Mutations in a minibinder against a CutA1 family protein

The target was a CutA1 divalent ion tolerance family protein from Pseudomonadota.

Target sequence: MIGDLPGDGSDIRLVYCPFADEEEARTIARTVVREQLAACANIMAPALAICHWQGELTETAEVPVLFKTALPQSKALVARIVHLHSYDEPAVLVLPVDYCPPSFRAWVMGQTLAID

Starting binder sequence: GLSPITPAERAKARKIMAKFIAQLRERVKKEGLSTEDVKGFIATRLLLLAIENPRNEQILEELLQEAGKEFGLTEKDVEEVREMLEDLIEKAR

Backbone model:
């Protein structure tokens, strides 16, 4: 049912990325929103990341951010986040959106660099 | 390799860039953007041209030089944008 409705929201993307701290998260989020690579960014409460890294089980406090953007520039947004990120290999994920209200889609498109 | 960019493709890229420059000039006036802001905006716009059409990579340097002149960027500023752009393109692949 969701995902069978072509056009509405299918060209929107969510980009998820944790950052080392709130200051970095705010700085990068402001940069990419001002550059119109993202329509907005939701800076979340700190989260504990539990991962294996360099042969050890680690626990690190990070600040997750959820960016909202248009599909045609999602790769540019990812590249920009990775470029600005303090980590060498940040965990940046692009998530599909099956549907969103047309008015919200229009808002996202209007706040980002339209390719067409 | 890619074939040479066609005259039509070059004209389209230049039209997109001209519109971007005009819009950025207005934002500089209204928002008081710093040189660092402008450098990021230029790199991002050029990155999008490369994503939209890989053949645009063949003209990014000339577009960068023209944008740099339009915003009074120093040679060092232009070099920094070039380095940023190269990194962004690599990360977008």
């Amino acid at each position: 049912m969701i995902g069978d409705l072509p056009g509405d929201g299918s060209d929107i993307r969510l980009v998820y990325c944790p950052f080392a701290d709130e200051e970095e998260a705010r700085t990068i989020a402001r940069t990419v929103v001002r550059e119109q690579l993202a329509a907005c960014a939701n800076i979340m409460a700190p989260a504990l990341a539990i991962c294996h890294w360099q042969g050890e089980l680690t626990e690190t406090a990070e600040v997750p951010v959820l960016f909202k953007t248009a599909l045609p520039q999602s790769k540019a947004l990812v590249a920009r986040i990775v470029h600005l990120h303090s980590y060498d290999e940040p965990a940046v994920l692009v998530l599909p959106v099956d549907y969103c209200p047309p008015s919200f889609r229009a808002w996202v498109m209007g706040q980002t660099l339209a390719i067409d | 390799g890619l074939s040479p960019i066609t005259p039509a493709e070059r004209a389209k890229a230049r039209k997109i860039m001209a519109k971007f420059i005009a819009q950025l000039r207005e934002r500089v006036k209204k928002e008081g953007l710093s040189t660092e802001d402008v450098k990021g905006f230029i790199a991002t716009r050029l990155l999008l041209l490369a994503i939209e059409n890989p053949r645009n990579e063949q003209i990014l340097e000339e577009l960068l030089q023209e944008a740099g002149k339009e915003f009074g960027l120093t040679e060092k500023d232009v070099e920094e944008v070039r380095e940023m752009l190269e990194d962004l393109i690599e990360k977008a692949r």

All structures and binding outcomes described here were predicted by computation rather than measured.

1. The first mutant carried Q23N, F41H and E83K. Binder F41, on helix 2, had rested against target R34 and E35, while Q23 and E83 made no lasting contact. The mutant was predicted to bind more tightly than the starting design and became the best design so far. H41 lay against target E35 alone, and binder L48 picked up target I115. A small polar ring may have suited this charged patch better than phenylalanine, although its effect was not isolated.

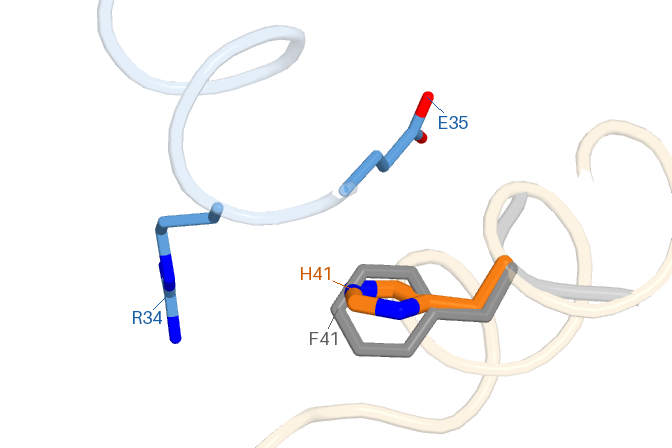
F41H beside target R34 and E35, with the old side chain in gray, the new one in orange and target residues in blue. The close-ups each come from a single predicted structure, whose polar contacts are dashed; some don't hold up in repeat predictions, and the text doesn't count them.

2. D37E and E52Q were added on helix 2, where D37 had only grazed target R34 and E52 had leaned on target I115. The pair raised predicted affinity and was carried forward with the first three mutations. E37 formed a salt bridge with R34, Q52 stayed on I115, and binder I16 and F20 gained target D116 and L113, respectively. Glutamate's extra reach may have helped, as may the loss of a charge near the target's acidic C-terminus.

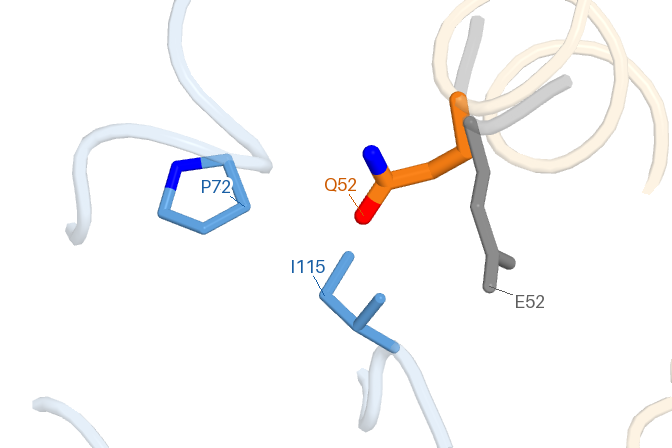
E52Q with target P72 and I115.

3. This mutant combined P7E, I16Q and N53D. Only I16, on helix 1, had made steady contact, against target I115 and D116. Predicted binding fell relative to the best design so far, and the mutations were dropped. Q16 merely brushed D116, binder F20 left target L113, and binder R45 lost its hydrogen bond to the backbone of target A114. A polar side chain probably held the target's tail less well than isoleucine, though the added negative charges could also have mattered.

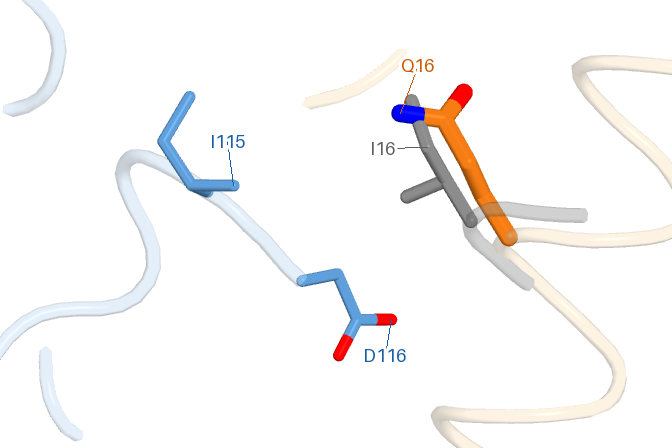
I16Q with target I115 and D116.

4. H41R, M84R and L88F came next. H41 had touched target E35; on helix 4, M84 had skimmed target R80 and H83, and L88 had nestled against both and A79. In the prediction, this mutant greatly underperformed the best design so far and was discarded. No reliable binding arrangement emerged, so there were no new contacts to read. Phenylalanine may have been too bulky, or the arginine at 84 may have repelled target R80.

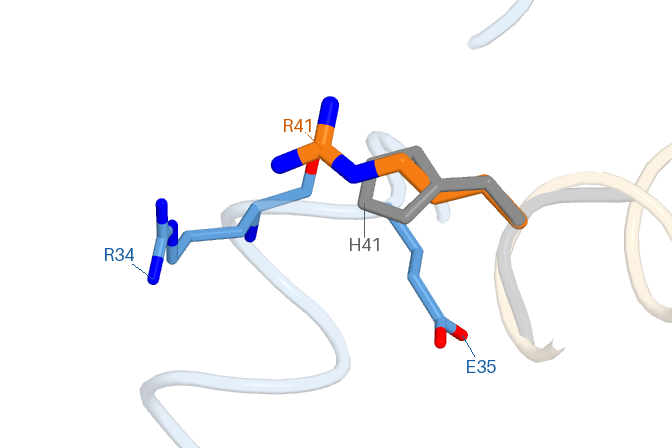
H41R with target R34 and E35, the mutant superposed on the earlier design's pose.

5. A11E changed a residue with no steady contact, and M84E one that lightly touched target R80 and H83. Introduced into the best design so far, they left predicted binding about the same and were not kept. E84 made a salt bridge with R80 and lay against H83, while binder F20 lost target L113. The new ion pair may have gained little over leaving both charges in water, or been offset elsewhere.

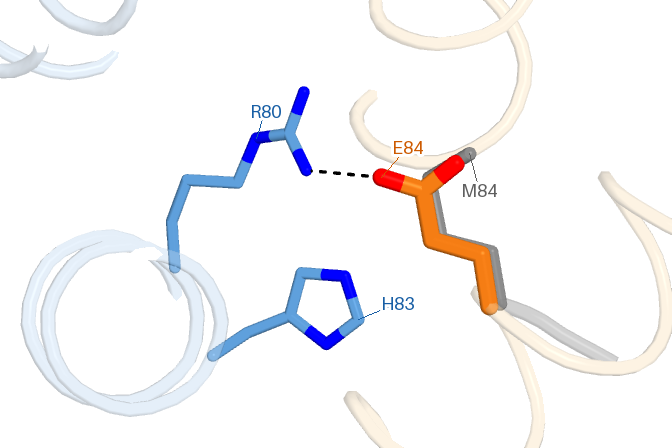
M84E with target R80 and H83.

6. L88Q and K91R altered helix 4, where L88 had contacted target A79, R80 and H83, and K91 had lain along target A79, V82 and H83. The mutant was predicted to bind far more loosely than the best design so far and was set aside. Q88 kept the same neighbours and added a hydrogen bond to R80, whereas R91 lost H83. That bond probably could not make up for leucine's nonpolar surface, the lost H83 contact, or both.

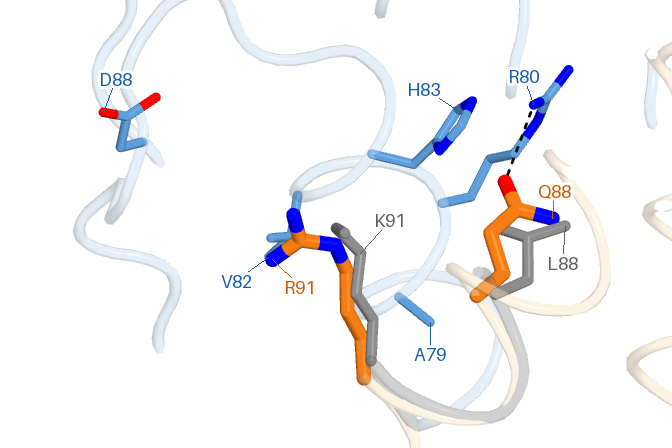
L88Q and K91R with target A79, R80, V82 and H83.

7. E37Y, L47M and L48Y all fell on helix 2. E37 had paired with target R34, L47 had sat on target A76, and L48 had fitted among target Q73, L113 and I115. Against the best design so far, these mutations sharply lowered predicted affinity and were rejected. The binder could not be placed with confidence. Tyrosine at 37 could not supply a salt bridge, and the leucine replacements may have fitted poorly in the middle of the interface.

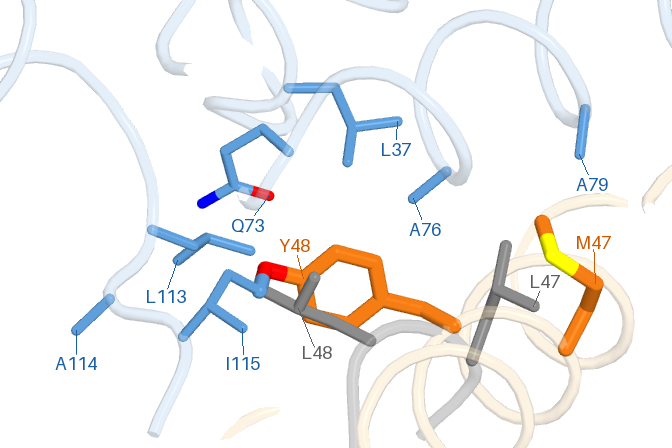
L48Y and L47M with target L37, Q73, A76, L113 and I115.

8. R27K was paired with H41L. R27, on helix 1, had hydrogen-bonded to target Q36 and the backbone of target R34, despite the like charge nearby, and H41 had rested on target E35. Modelled binding went down, so the best design so far stood. K27 scarcely reached either partner, while L41 contacted R34 and E35 as the original phenylalanine had. Lysine probably could not reproduce arginine's spread of hydrogen bonds, and a nonpolar residue at 41 may have added to the cost.

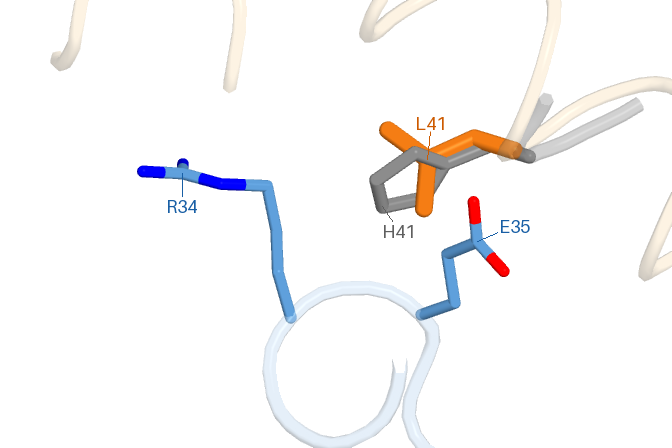
H41L with target R34 and E35.

9. L48I and L88I changed shape without changing size. L48 had touched target Q73, L113 and I115, and L88 target A79, R80 and H83. Computed binding fell far short of the best design so far, and neither mutation was retained. I88 kept its partners, but I48 contacted target L37, Q73 and A76, giving up the tail, and binder R45 lost its bond to target A114. This suggested that branching near the backbone suited position 48 poorly, without excluding a cost at 88.

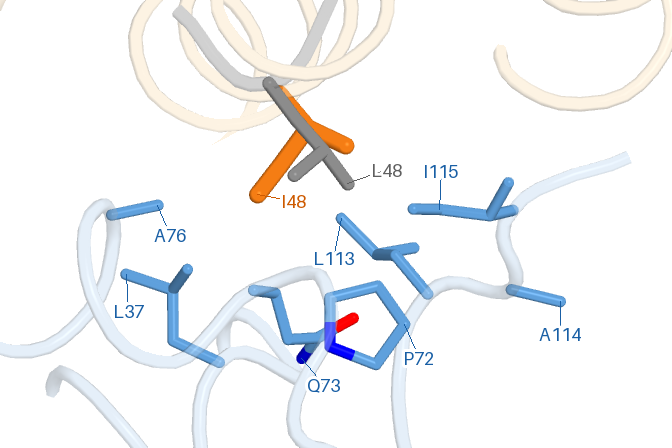
L48I with target L37, Q73, A76, L113 and I115.

10. I16Q and M84E were tried together. I16 had lain against target I115 and D116, and M84 had just reached target R80 and H83. Built into the best design so far, they greatly loosened predicted binding and were dropped. E84 again paired with R80, but Q16 only skimmed the tail, and binder F20 and R45 lost their holds there. Read alongside mutants 3 and 5, this pointed to I16Q, although the contacts did not explain why the loss was larger here.

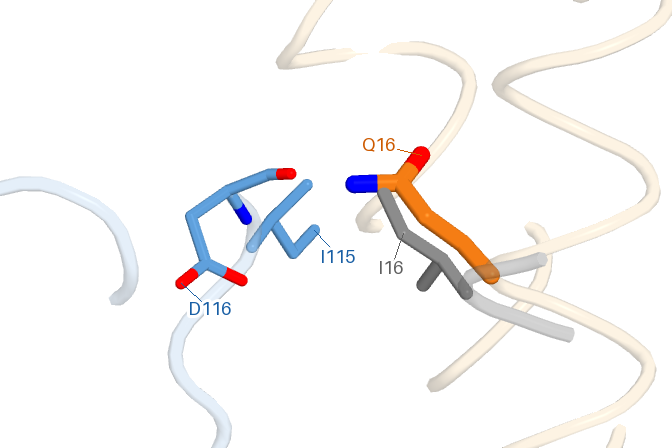
I16Q beside target I115 and D116.

11. L47F and L48W put aromatic rings where L47 had met target A76 and L48 had met target Q73, L113 and I115. The mutant was expected to bind much more weakly than the best design so far and was not kept. The prediction settled on no trustworthy complex. Most likely one or both rings were too large to let helix 2 seat against the target.

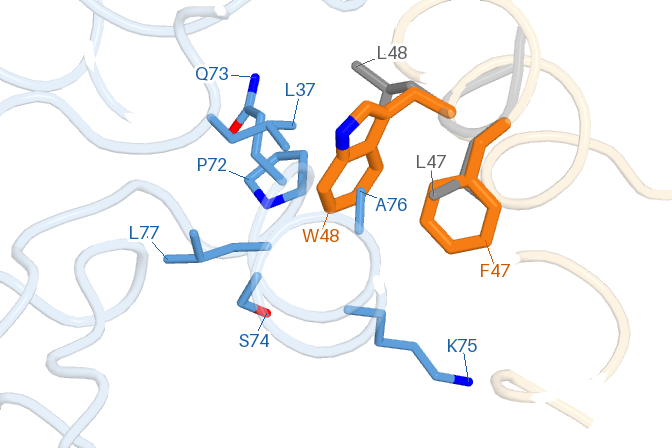
L48W and L47F with target L37, Q73, K75 and A76, the mutant superposed on the earlier design's pose.

12. L47Y came with D87M. L47 had covered target A76, and D87, on helix 4, had both touched and hydrogen-bonded to target H83. Relative to the best design so far, the pair lowered computed affinity steeply and was discarded. With the binder's position uncertain, the cause could only be inferred: crowding over the alanine, loss of the bond to histidine, or both.

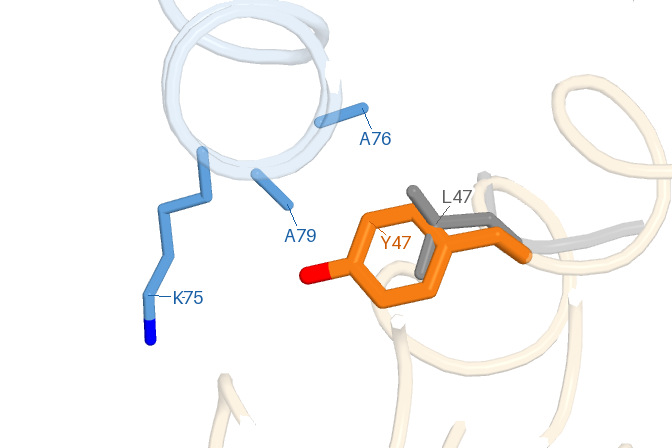
L47Y with target K75, A76 and A79, the mutant superposed on the earlier design's pose.

13. This mutant carried L2E, K12Q and the reversion Q52E. L2 had made no steady contact, K12 had grazed target D116, and Q52 had rested on target I115. Predicted binding was down, leaving the best design so far unchanged. None of the new residues held a contact, and binder I16 lost D116. Each mutation made the binder more negative, which plausibly repelled the acidic end of the target, in keeping with mutant 2.

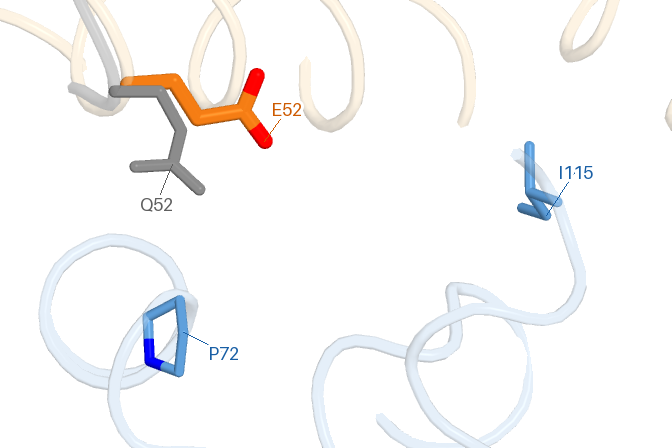
Q52E with target P72 and I115.

14. R27D, E37Q and D87S replaced three charged residues. R27 had bonded to target Q36 and the R34 backbone, E37 had paired with R34, and D87 had bonded to target H83. The mutant's modelled binding trailed the best design so far by a wide margin, and it was set aside. D27 formed a salt bridge with R34, as did binder E31 with target R30, but Q37 and S87 lost contact, and the grip on the target's tail partly opened. The new ion pairs apparently could not replace the original network.

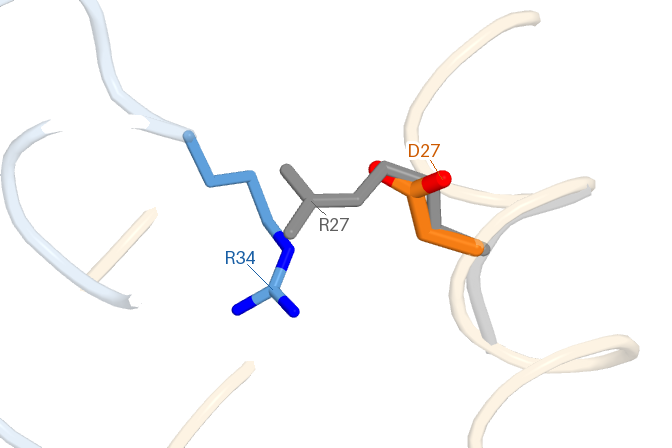
R27D with target R34, the old binder superposed on the new pose.

15. D87Y and K91P lay near the end of helix 4, where D87 had bonded to target H83 and K91 had stretched across target A79, V82 and H83. Placed in the best design so far, they severely weakened predicted binding and were rejected. No dependable binding mode was found. Proline probably disturbed the helix end while removing lysine's long contact surface, and tyrosine may have crowded H83.

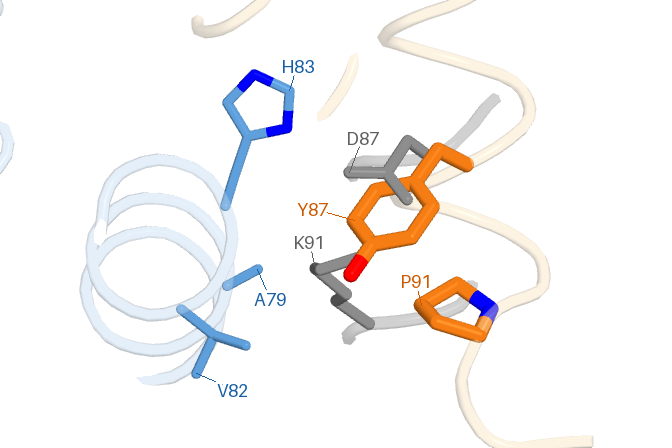
K91P and D87Y with target A79, V82 and H83, the mutant superposed on the earlier design's pose.

16. F20I was combined with L88F. F20, on helix 1, had touched target L113, and L88 had sat against target A79, R80 and H83. The mutant was predicted to bind far less tightly than the best design so far and was dropped. Its placement was too uncertain to assign contacts. As in mutant 4, phenylalanine may have overfilled the space at 88, but L88F was never tested alone.

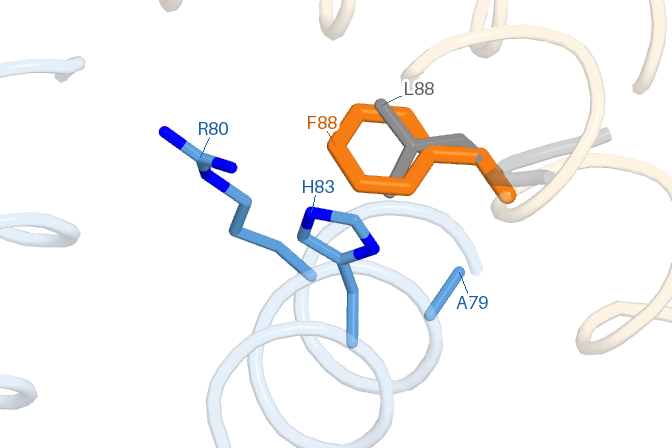
L88F with target A79, R80 and H83.

The best design overall was mutant 2, carrying Q23N, D37E, F41H, E52Q and E83K. It was predicted to bind far better than the starting design, with a confidently modelled interface.

Final binder sequence: GLSPITPAERAKARKIMAKFIANLRERVKKEGLSTEEVKGHIATRLLLLAIQNPRNEQILEELLQEAGKEFGLTEKDVEEVRKMLEDLIEKAR

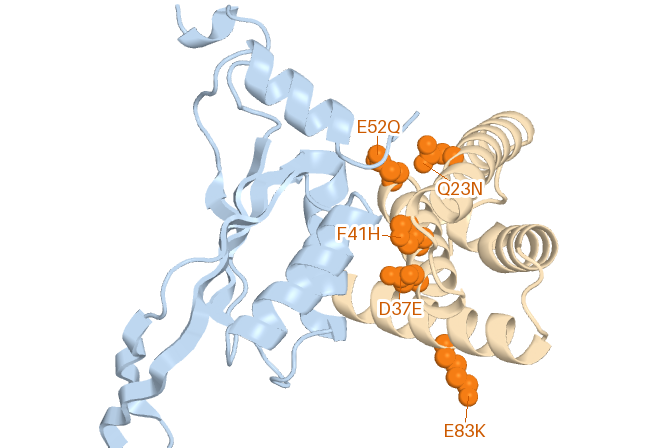
The whole final complex, with the target in pale blue, the binder in pale orange and side chains that differ from the start as orange spheres.

The predictions favored a closely fitted aliphatic centre, though every mutant changed several residues, so preferences at single positions remained inferences. On binder helix 2, L47 and I51 covered the region around target A76, while L48 reached target Q73, L113 and I115. On helix 4, L88 and the long side chain of K91 lay around target A79 and H83. The target's tail was best held by nonpolar I16, neutral Q52 and a hydrogen bond from R45. Binder F20 also touched the tail, but mutant 5 lost that contact at no net predicted cost.

Around this centre, the predictions favored polar groups with the reach to meet their partners: binder E31 and E37 for target R34, binder R27 for target Q36 and the R34 backbone, binder H41 and T44 for target E35, and binder D87 for target H83. They disfavored designs with aromatic rings at binder positions 47, 48 or 88, isoleucine at both 48 and 88, glutamine at 16 or 88, proline at 91, replacements for R27 or D87, or more negative charge near the target's tail. New salt bridges did not rescue predicted binding when they came with the loss of these contacts.